# Designing a nanobody against a halobacterial GIY-YIG protein

The target was a GIY-YIG domain-containing protein from Halobacteria.

Target sequence: MEAHQLTRERVRHVVSEDQSGFYRLGYVLNGRFHTTYVGRSDTCLQRRLLVHVRESWQEAFVARPAENKAEAYRMECLFYHLEQPDLGNKIHPGKPDGVSAECPYCLQEAAIANSSTTTTTITNAD

Starting nanobody, numbered sequentially along the chain: QVQLVESGGGLVQPGGSLRLSCAASRSLSDLFGVGWYRQAPGKERESVASHIRGSITRYADSVKGRFTISRDNAKNTVYLQMNSLKPEDTAVYYCTTIRRGGQPDSWGQGTQVTVSS

Backbone model:
């Protein structure tokens, strides 16, 4: 995924209206994107990113549309776990309305922490 | 907790300058970032300038080239130098601390800036 400047014009060009998806905010240093925040929108990714243009310090973003809010949630959770400890998120992603599945990466981490003899690890990633 | 106190607002004519100050109750070197936000009547609050980890600065497009954020660690004070002021710069300006996640954390009480003939 390609990083873009976090500007009104760039967000409107790159991200479609009425599209769910997930995003990462951060900065570019030495040609590399550094993630400092992850998030999602269940309904309109463009609108969520436009709020960040107005309110956030980050200069760049990466965005990816999702087929539905459950996939957007799963991808947000994935990057929340992968990008530690460098993230500035205060809390774990919240589950969307109408989605019953838990974050699979929290389940995987808990299973590893609770038992060194357990041979089965549950993950949503294939 | 960090207490922030803004000063330096006022009435100024278009094309004029103001320097806003923000005194912090904690050492600025202990903070991830500091910044200035503004809110005009009937508008949503917006980021104006941010100073992150001593070297990264970001400005809203509408103020770039006209406004400069800086700090004086010895005085524990953050500044916003505002040049070439326009009527659309009229707002309450807030000093804030900024978290790595991008959201402001602690807020000052705000100082009014009015740019009018």
């Amino acid at each position: 995924m390609e990083a873009h400047q976090l500007t009104r014009e760039r967000v409107r060009h790159v991200v479609s209206e009425d599209q769910s998806g997930f995003y990462r905010l951060g900065y570019v240093l030495n040609g590399r994107f550094h993630t400092t925040y992850v998030g999602r929108s269940d309904t309109c990714l463009q609108r969520r990113l436009l709020v960040h243009v107005r309110e956030s310090w980050q200069e760049a973003f990466v965005a990816r549309p999702a087929e539905n809010k459950a996939e957007a949630y799963r991808m947000e959770c994935l990057f929340y776990h992968l990008e530690q400890p460098d993230l500035g998120n205060k809390i774990h992603p919240g589950k969307p309305d109408g989605v019953s599945a838990e974050c699979p990466y929290c389940l995987q981490e808990a299973a590893i922490a609770n038992s060194s003899t357990t041979t089965t690890t549950i993950t949503n990633a294939d | 907790q960090v207490q922030l106190v803004e000063s330096g607002g006022g009435l100024v004519q278009p094309g004029g300058s103001l320097r806003l100050s923000c005194a912090a109750s904690r050492s600025l070197s202990d903070l991830f970032g500091v910044g200035w936000y503004r809110q005009a009547p009937g508008k949503e609050r917006e980021s104006v300038a941010s100073h992150i980890r001593g070297s990264i600065t970001r400005y809203a497009d509408s103020v770039k080239g006209r406004f400069t954020i800086s700090r004086d660690n010895a005085k524990n004070t953050v500044y916003l130098q505002m040049n070439s002021l326009k009527p659309e710069d009229t707002a309450v300006y807030y000093c804030t601390t900024i978290r790595r996640g991008g959201q402001p954390d602690s807020w000052g009480q705000g100082t009014q800036v009015t740019v009018s003939s």

All structures and binding changes described here were computed predictions, and none was measured in the lab.

## The binder's CDR2 and CDR3 loops

Predicted binding fell after G102H/Q103M in CDR3. The pair replaced a flexible glycine with a ring and a polar amide with a hydrophobic chain. Neither design could be placed reliably on the target, so contacts offered no explanation. The starting sequence remained the template, meaning the best design so far.

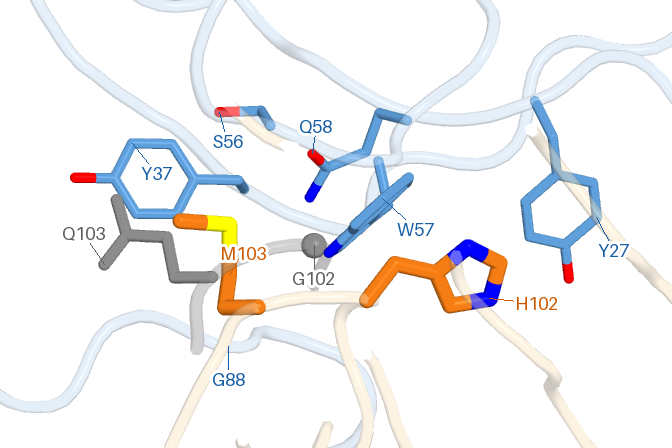
G102H/Q103M near target Tyr37, Trp57 and Gln58, with the old binder overlaid on the new pose, old side chains in gray, new ones in orange and target residues in blue. These views use one predicted model apiece and draw its polar contacts as dashes; the discussion ignores those that don't recur across predictions.

I52L, in CDR2, was predicted to reduce affinity compared with the template. It only moved the branch point of a hydrophobic side chain, and with the docking still uncertain, the cause was unclear.

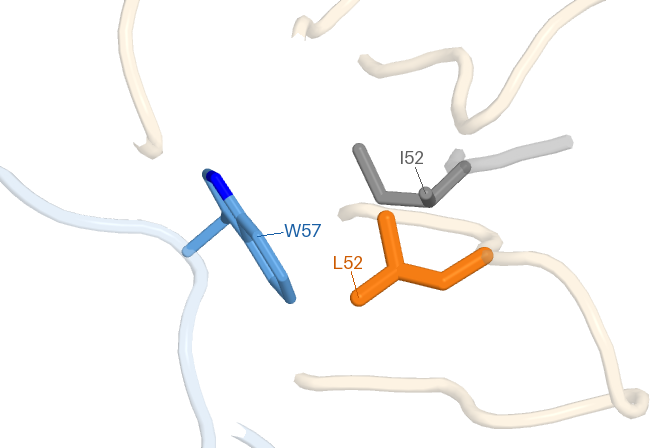
I52L beside target Trp57.

R58K/I98V yielded a binder expected to grip the target more firmly, and it became the template. A credible binding mode now appeared. In CDR2, Lys58 hydrogen-bonded to the backbone of target Ser56 and Gln58 and lay against Trp57 and Gln58. From CDR3, Val98 also rested on target Trp57. Both new side chains were smaller and may have let the loops settle around that large indole ring, but neither could be credited alone.

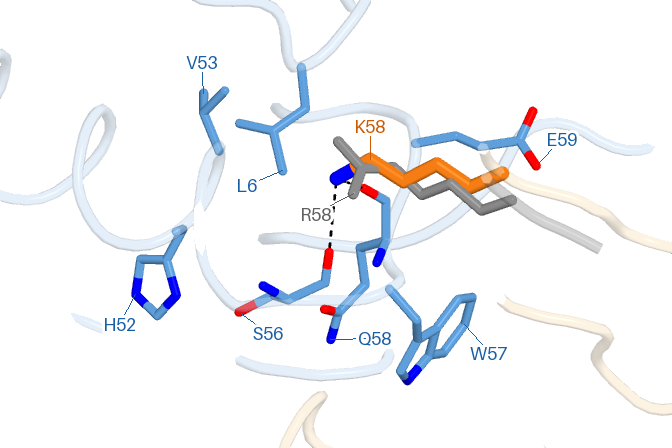
R58K among target Ser56, Trp57, Gln58 and Glu59.

The R99E/G101S variant was modelled to bind worse and was dropped. In CDR3, Arg99 had sat near the like-charged target Lys90, and Glu99 made a salt bridge there instead. Binder Ser101 added packing against target Tyr37 and Gly88.

However, the nanobody shifted. Target Trp57 lost its hydrogen bond with the binder's backbone at 99 and its packing with binder Phe32 and Ile52. A salt bridge from binder Glu44 to target Arg54 also disappeared. New contacts, including binder Tyr37 on target Trp57, apparently did not compensate.

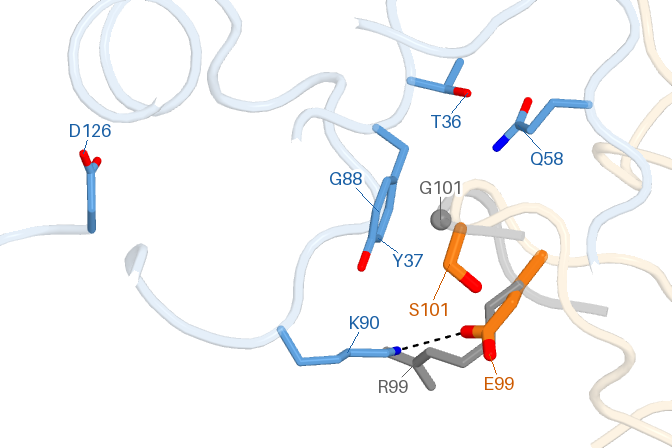
R99E/G101S with target Tyr37, Gln58, Gly88 and Lys90.

The binder with I56L/R99G roughly matched the template in predicted affinity and was not adopted. Binder residue 56, in CDR2, moved from target Tyr27 to Trp57. Binder Gly99 kept the backbone hydrogen bond to target Trp57, while binder Arg100 lost its own. With the positive charge at 99 gone, binder Asp105 paired with target Lys90. The Arg99 side chain seemed dispensable, although opposing effects could have cancelled.

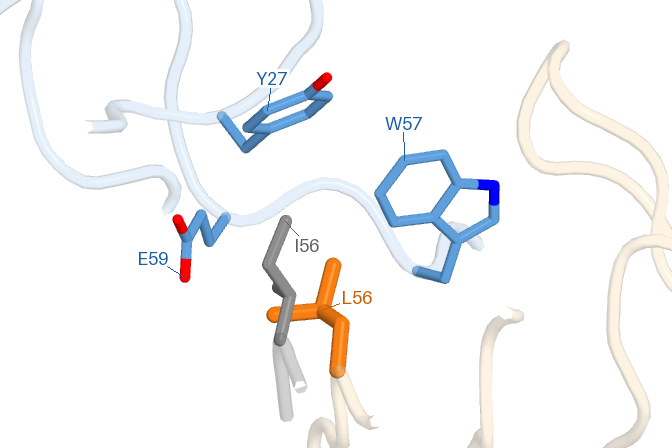
I56L near target Tyr27, Trp57 and Glu59.

## The edges of the interface and nearby positions

After Q103E, computed binding dropped sharply. Gln103 in CDR3 had no consistent target partner, yet the variant no longer docked convincingly. Glutamate is about the same size, so the added negative charge was a possible cause, though no contact showed why.

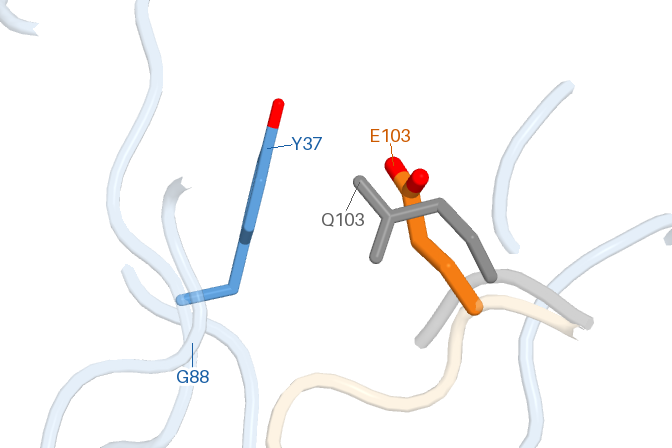
Q103E overlaid on the template's pose, near target Tyr37 and Gly88.

T57K was predicted to reduce affinity greatly. Binder Thr57 also lacked a regular target contact, and the variant's placement was uncertain. A long, charged side chain next to binder Lys58 might have disturbed CDR2, but the contacts did not settle this.

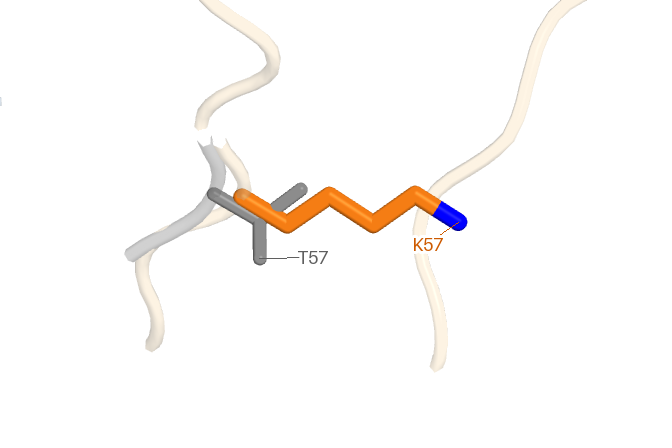
T57K overlaid on the template's pose, with no target residue close enough to draw.

S50L/G102Q gave a binder with a far weaker modelled grip and no dependable orientation. In CDR2, Ser50 had sat against target Trp57, while Gly102 in CDR3 had only brushed the target stretch from Glu55 to Gln58. Both substitutions added bulk near the tryptophan, so either might have crowded it.

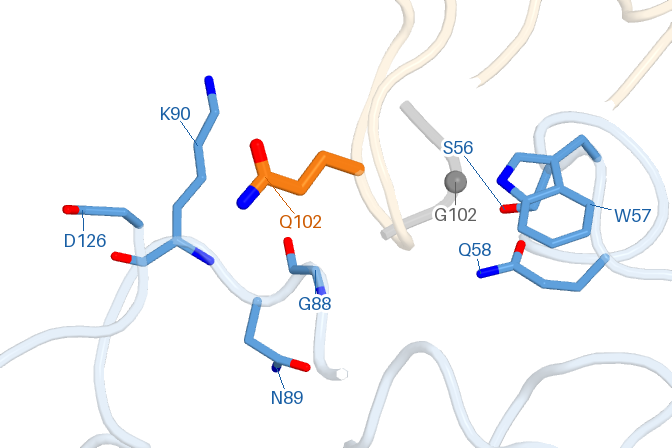
G102Q overlaid on the template's pose, near target Ser56, Trp57, Gln58 and Lys90.

## The middle of CDR3

The R100N variant was a drop, with far worse predicted binding. Binder Arg100 had used its backbone to hydrogen-bond with target Thr36, Trp57 and Gln58. It had also packed against target Thr36, Asp86 and Gly88, and its side chain had bonded to the Asp86 backbone. Asparagine was probably too short to do the same, and the variant found no clear binding mode.

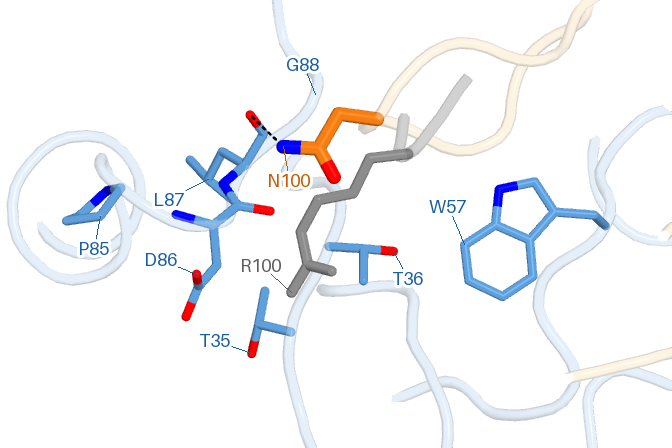
R100N with target Thr36, Asp86, Leu87 and Gly88.

The binder with R100L fell far short of the template in the predictions and could not be docked with confidence. Leucine could mimic part of arginine's hydrocarbon stem, but its side chain had no donor for the target Asp86 backbone. Hydrophobic bulk alone seemed insufficient.

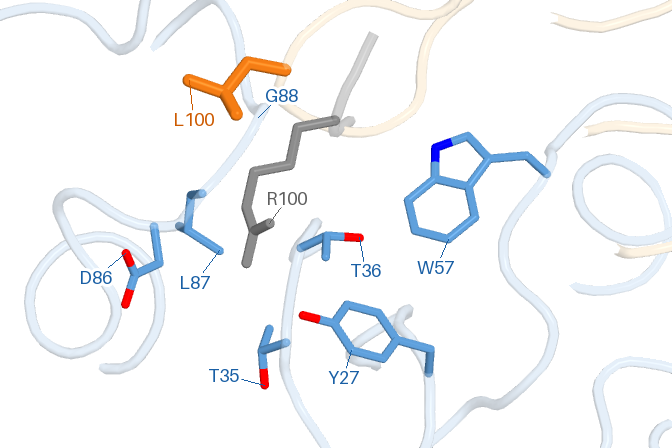
R100L overlaid on the template's pose, near target Thr36, Asp86 and Leu87.

Predicted binding improved after G102P, which was carried into the template. Where glycine had only grazed the surface, binder Pro102 packed against target Tyr37 and His52. Proline sits well on aromatic rings and restricts the backbone, and either property may have helped.

Elsewhere, binder Ser50 gained a hydrogen bond to the target Trp57 backbone, and binder Ile52 and Ile56 reached target Tyr27 and Leu29, respectively. Binder Arg99 no longer sat close to target Lys90. These changes apparently outweighed binder Arg100 losing its backbone bond to target Trp57 and its contact with Gly88.

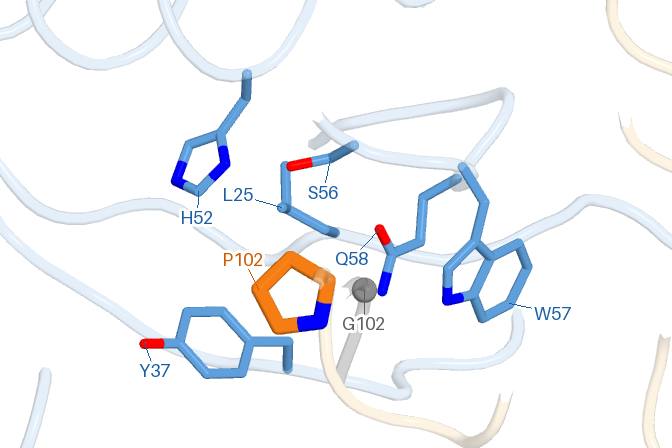
G102P with target Tyr37, His52 and Trp57.

R100K, compared with this new template, was predicted to cut affinity severely. Binder Lys100 retained the positive charge, the backbone bonds to target Thr36 and Gln58, and the packing against Asp86 and Leu87. It lost the hydrogen bond to the target Asp86 backbone and the packing against Thr36. Together with the asparagine and leucine results, this suggested that the site depended on arginine's reach and flat, hydrogen-bonding guanidinium group.

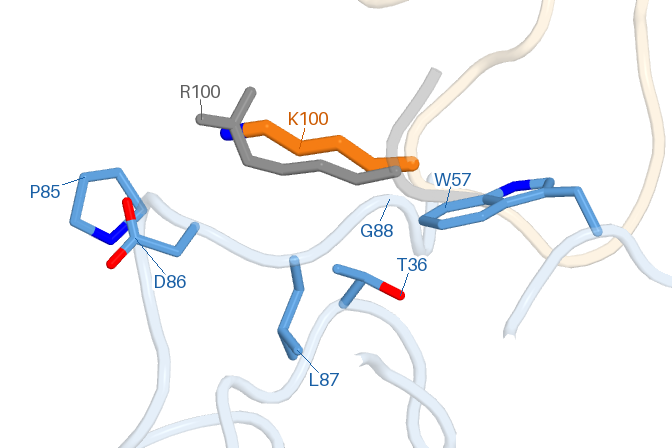
R100K beside target Thr36, Asp86 and Leu87.

## Around target Trp57 and Gln58

K58N/P102Q produced a binder expected to hold the target much less firmly, with no well-defined placement. Binder Lys58 had been bonding to the backbone of target Val53, Ser56 and Gln58, which a short, neutral asparagine would probably struggle to reproduce. Glutamine at 102 removed the ring that had rested on target Tyr37 and His52. Either loss could have been responsible.

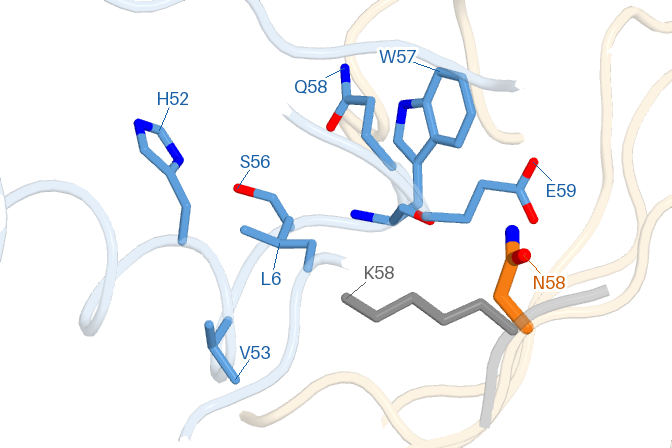
K58N overlaid on the template's pose, near target Val53, Ser56, Gln58 and Glu59.

The S50R/V98A variant was computed to bind far worse and was discarded. Binder Ser50 had bonded to the backbone of target Trp57, and binder Val98 had packed against the same residue. Arginine may have overfilled one spot while alanine underfilled the other, but no reliable complex emerged to confirm either idea.

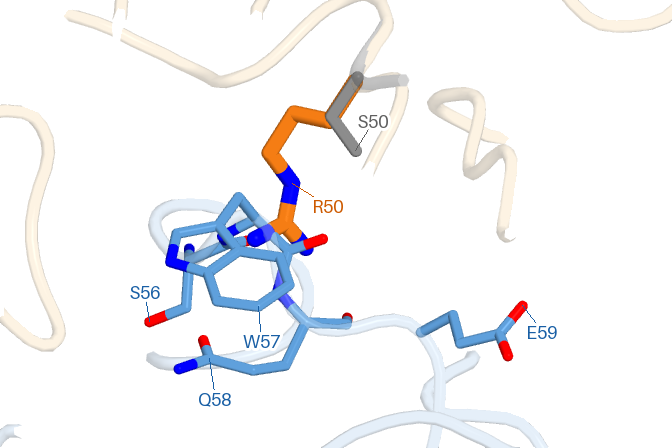
S50R overlaid on the template's pose, near target Ser56, Trp57 and Gln58.

The binder with V98L was predicted to outbind the template and replaced it. Binder Leu98 leaned on target Trp57 just as valine had, so no new partner explained the gain. The longer hydrophobic side chain plausibly fitted the indole more closely.

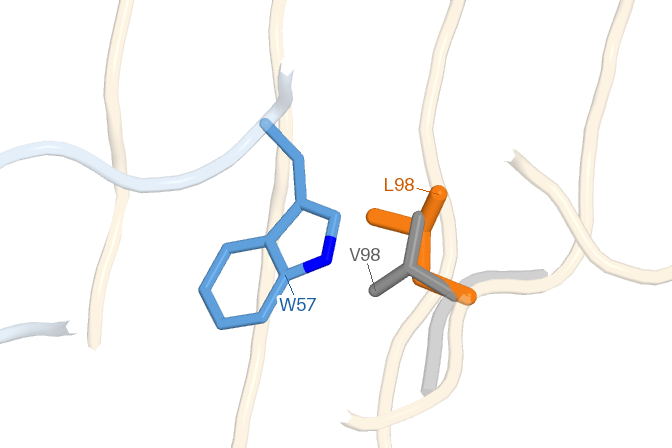
V98L beside target Trp57.

Modelled binding after R100K/G101I was greatly reduced, and the docking became unreliable. The pair again removed the arginine that reached target Asp86. It also put a branched side chain at binder position 101, where the glycine backbone had bonded to target Trp57. Because R100K had already been very costly alone, isoleucine's effect could not be judged.

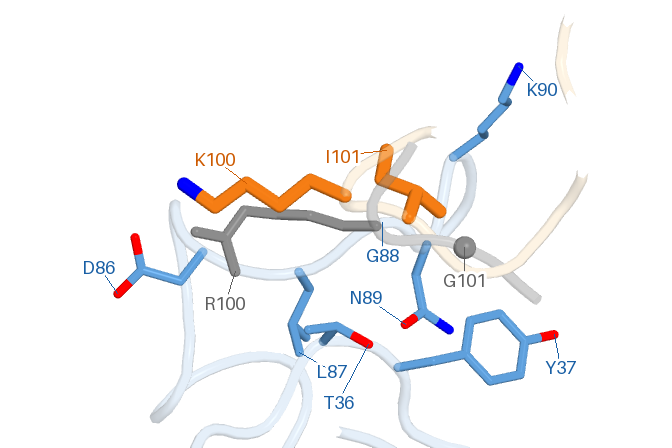
R100K/G101I overlaid on the template's pose, near target Thr36, Tyr37, Asp86 and Gly88.

L98A was predicted to weaken affinity drastically, leaving no trustworthy binding mode. Trimming binder Leu98 to a methyl group presumably removed most of its packing with target Trp57. This agreed with the earlier gain from valine to leucine.

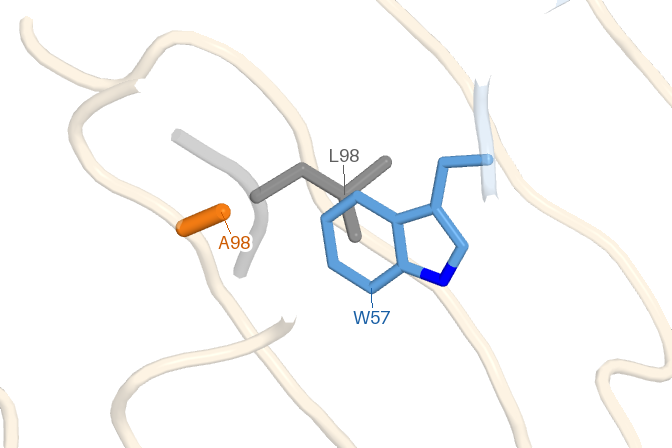
L98A beside target Trp57.

## The whole interface

The best design carried R58K/V98L/G102P in terms of the steps taken, or R58K/I98L/G102P relative to the starting nanobody. It was predicted to bind far better than the start, with moderate confidence in the modelled interface.

Final sequence: QVQLVESGGGLVQPGGSLRLSCAASRSLSDLFGVGWYRQAPGKERESVASHIRGSITKYADSVKGRFTISRDNAKNTVYLQMNSLKPEDTAVYYCTTLRRGPQPDSWGQGTQVTVSS

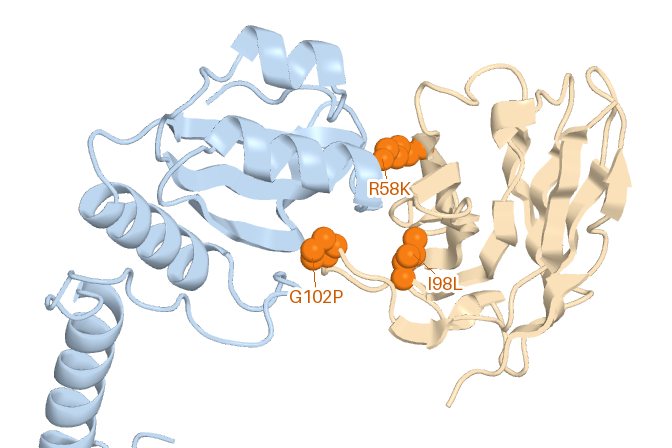
The final complex, with the target in pale blue, the binder in pale orange and the side chains that differ from the start as orange spheres.

The predictions favored a binder that surrounded target Trp57. Binder Phe32, Ile52 and Leu98 supplied hydrophobic packing, while Ser50 and the backbone of Arg99 and Gly101 supplied hydrogen bonds. At binder position 98, leucine was preferred to valine and strongly preferred to alanine.

Around that core, the predictions favored arginine at binder position 100 to reach the target Asp86 backbone, and proline at 102 against target Tyr37 and His52. Lysine at binder position 58 appeared to suit the target backbone near Ser56, although it was never tested alone. The binder's framework also touched target Arg54 and Glu55, but those framework positions were not varied.

The predictions argued against replacing binder Arg100, even with lysine, or shrinking position 98 to alanine. They also disfavored Lys57 and Glu103 on the binder, although the original residues had no steady contacts there. Bulky residues at binder position 50, and histidine or glutamine at 102, looked unfavorable too, but only paired substitutions supported that. Finally, a new salt bridge to target Lys90 brought no net predicted gain in either variant that formed one.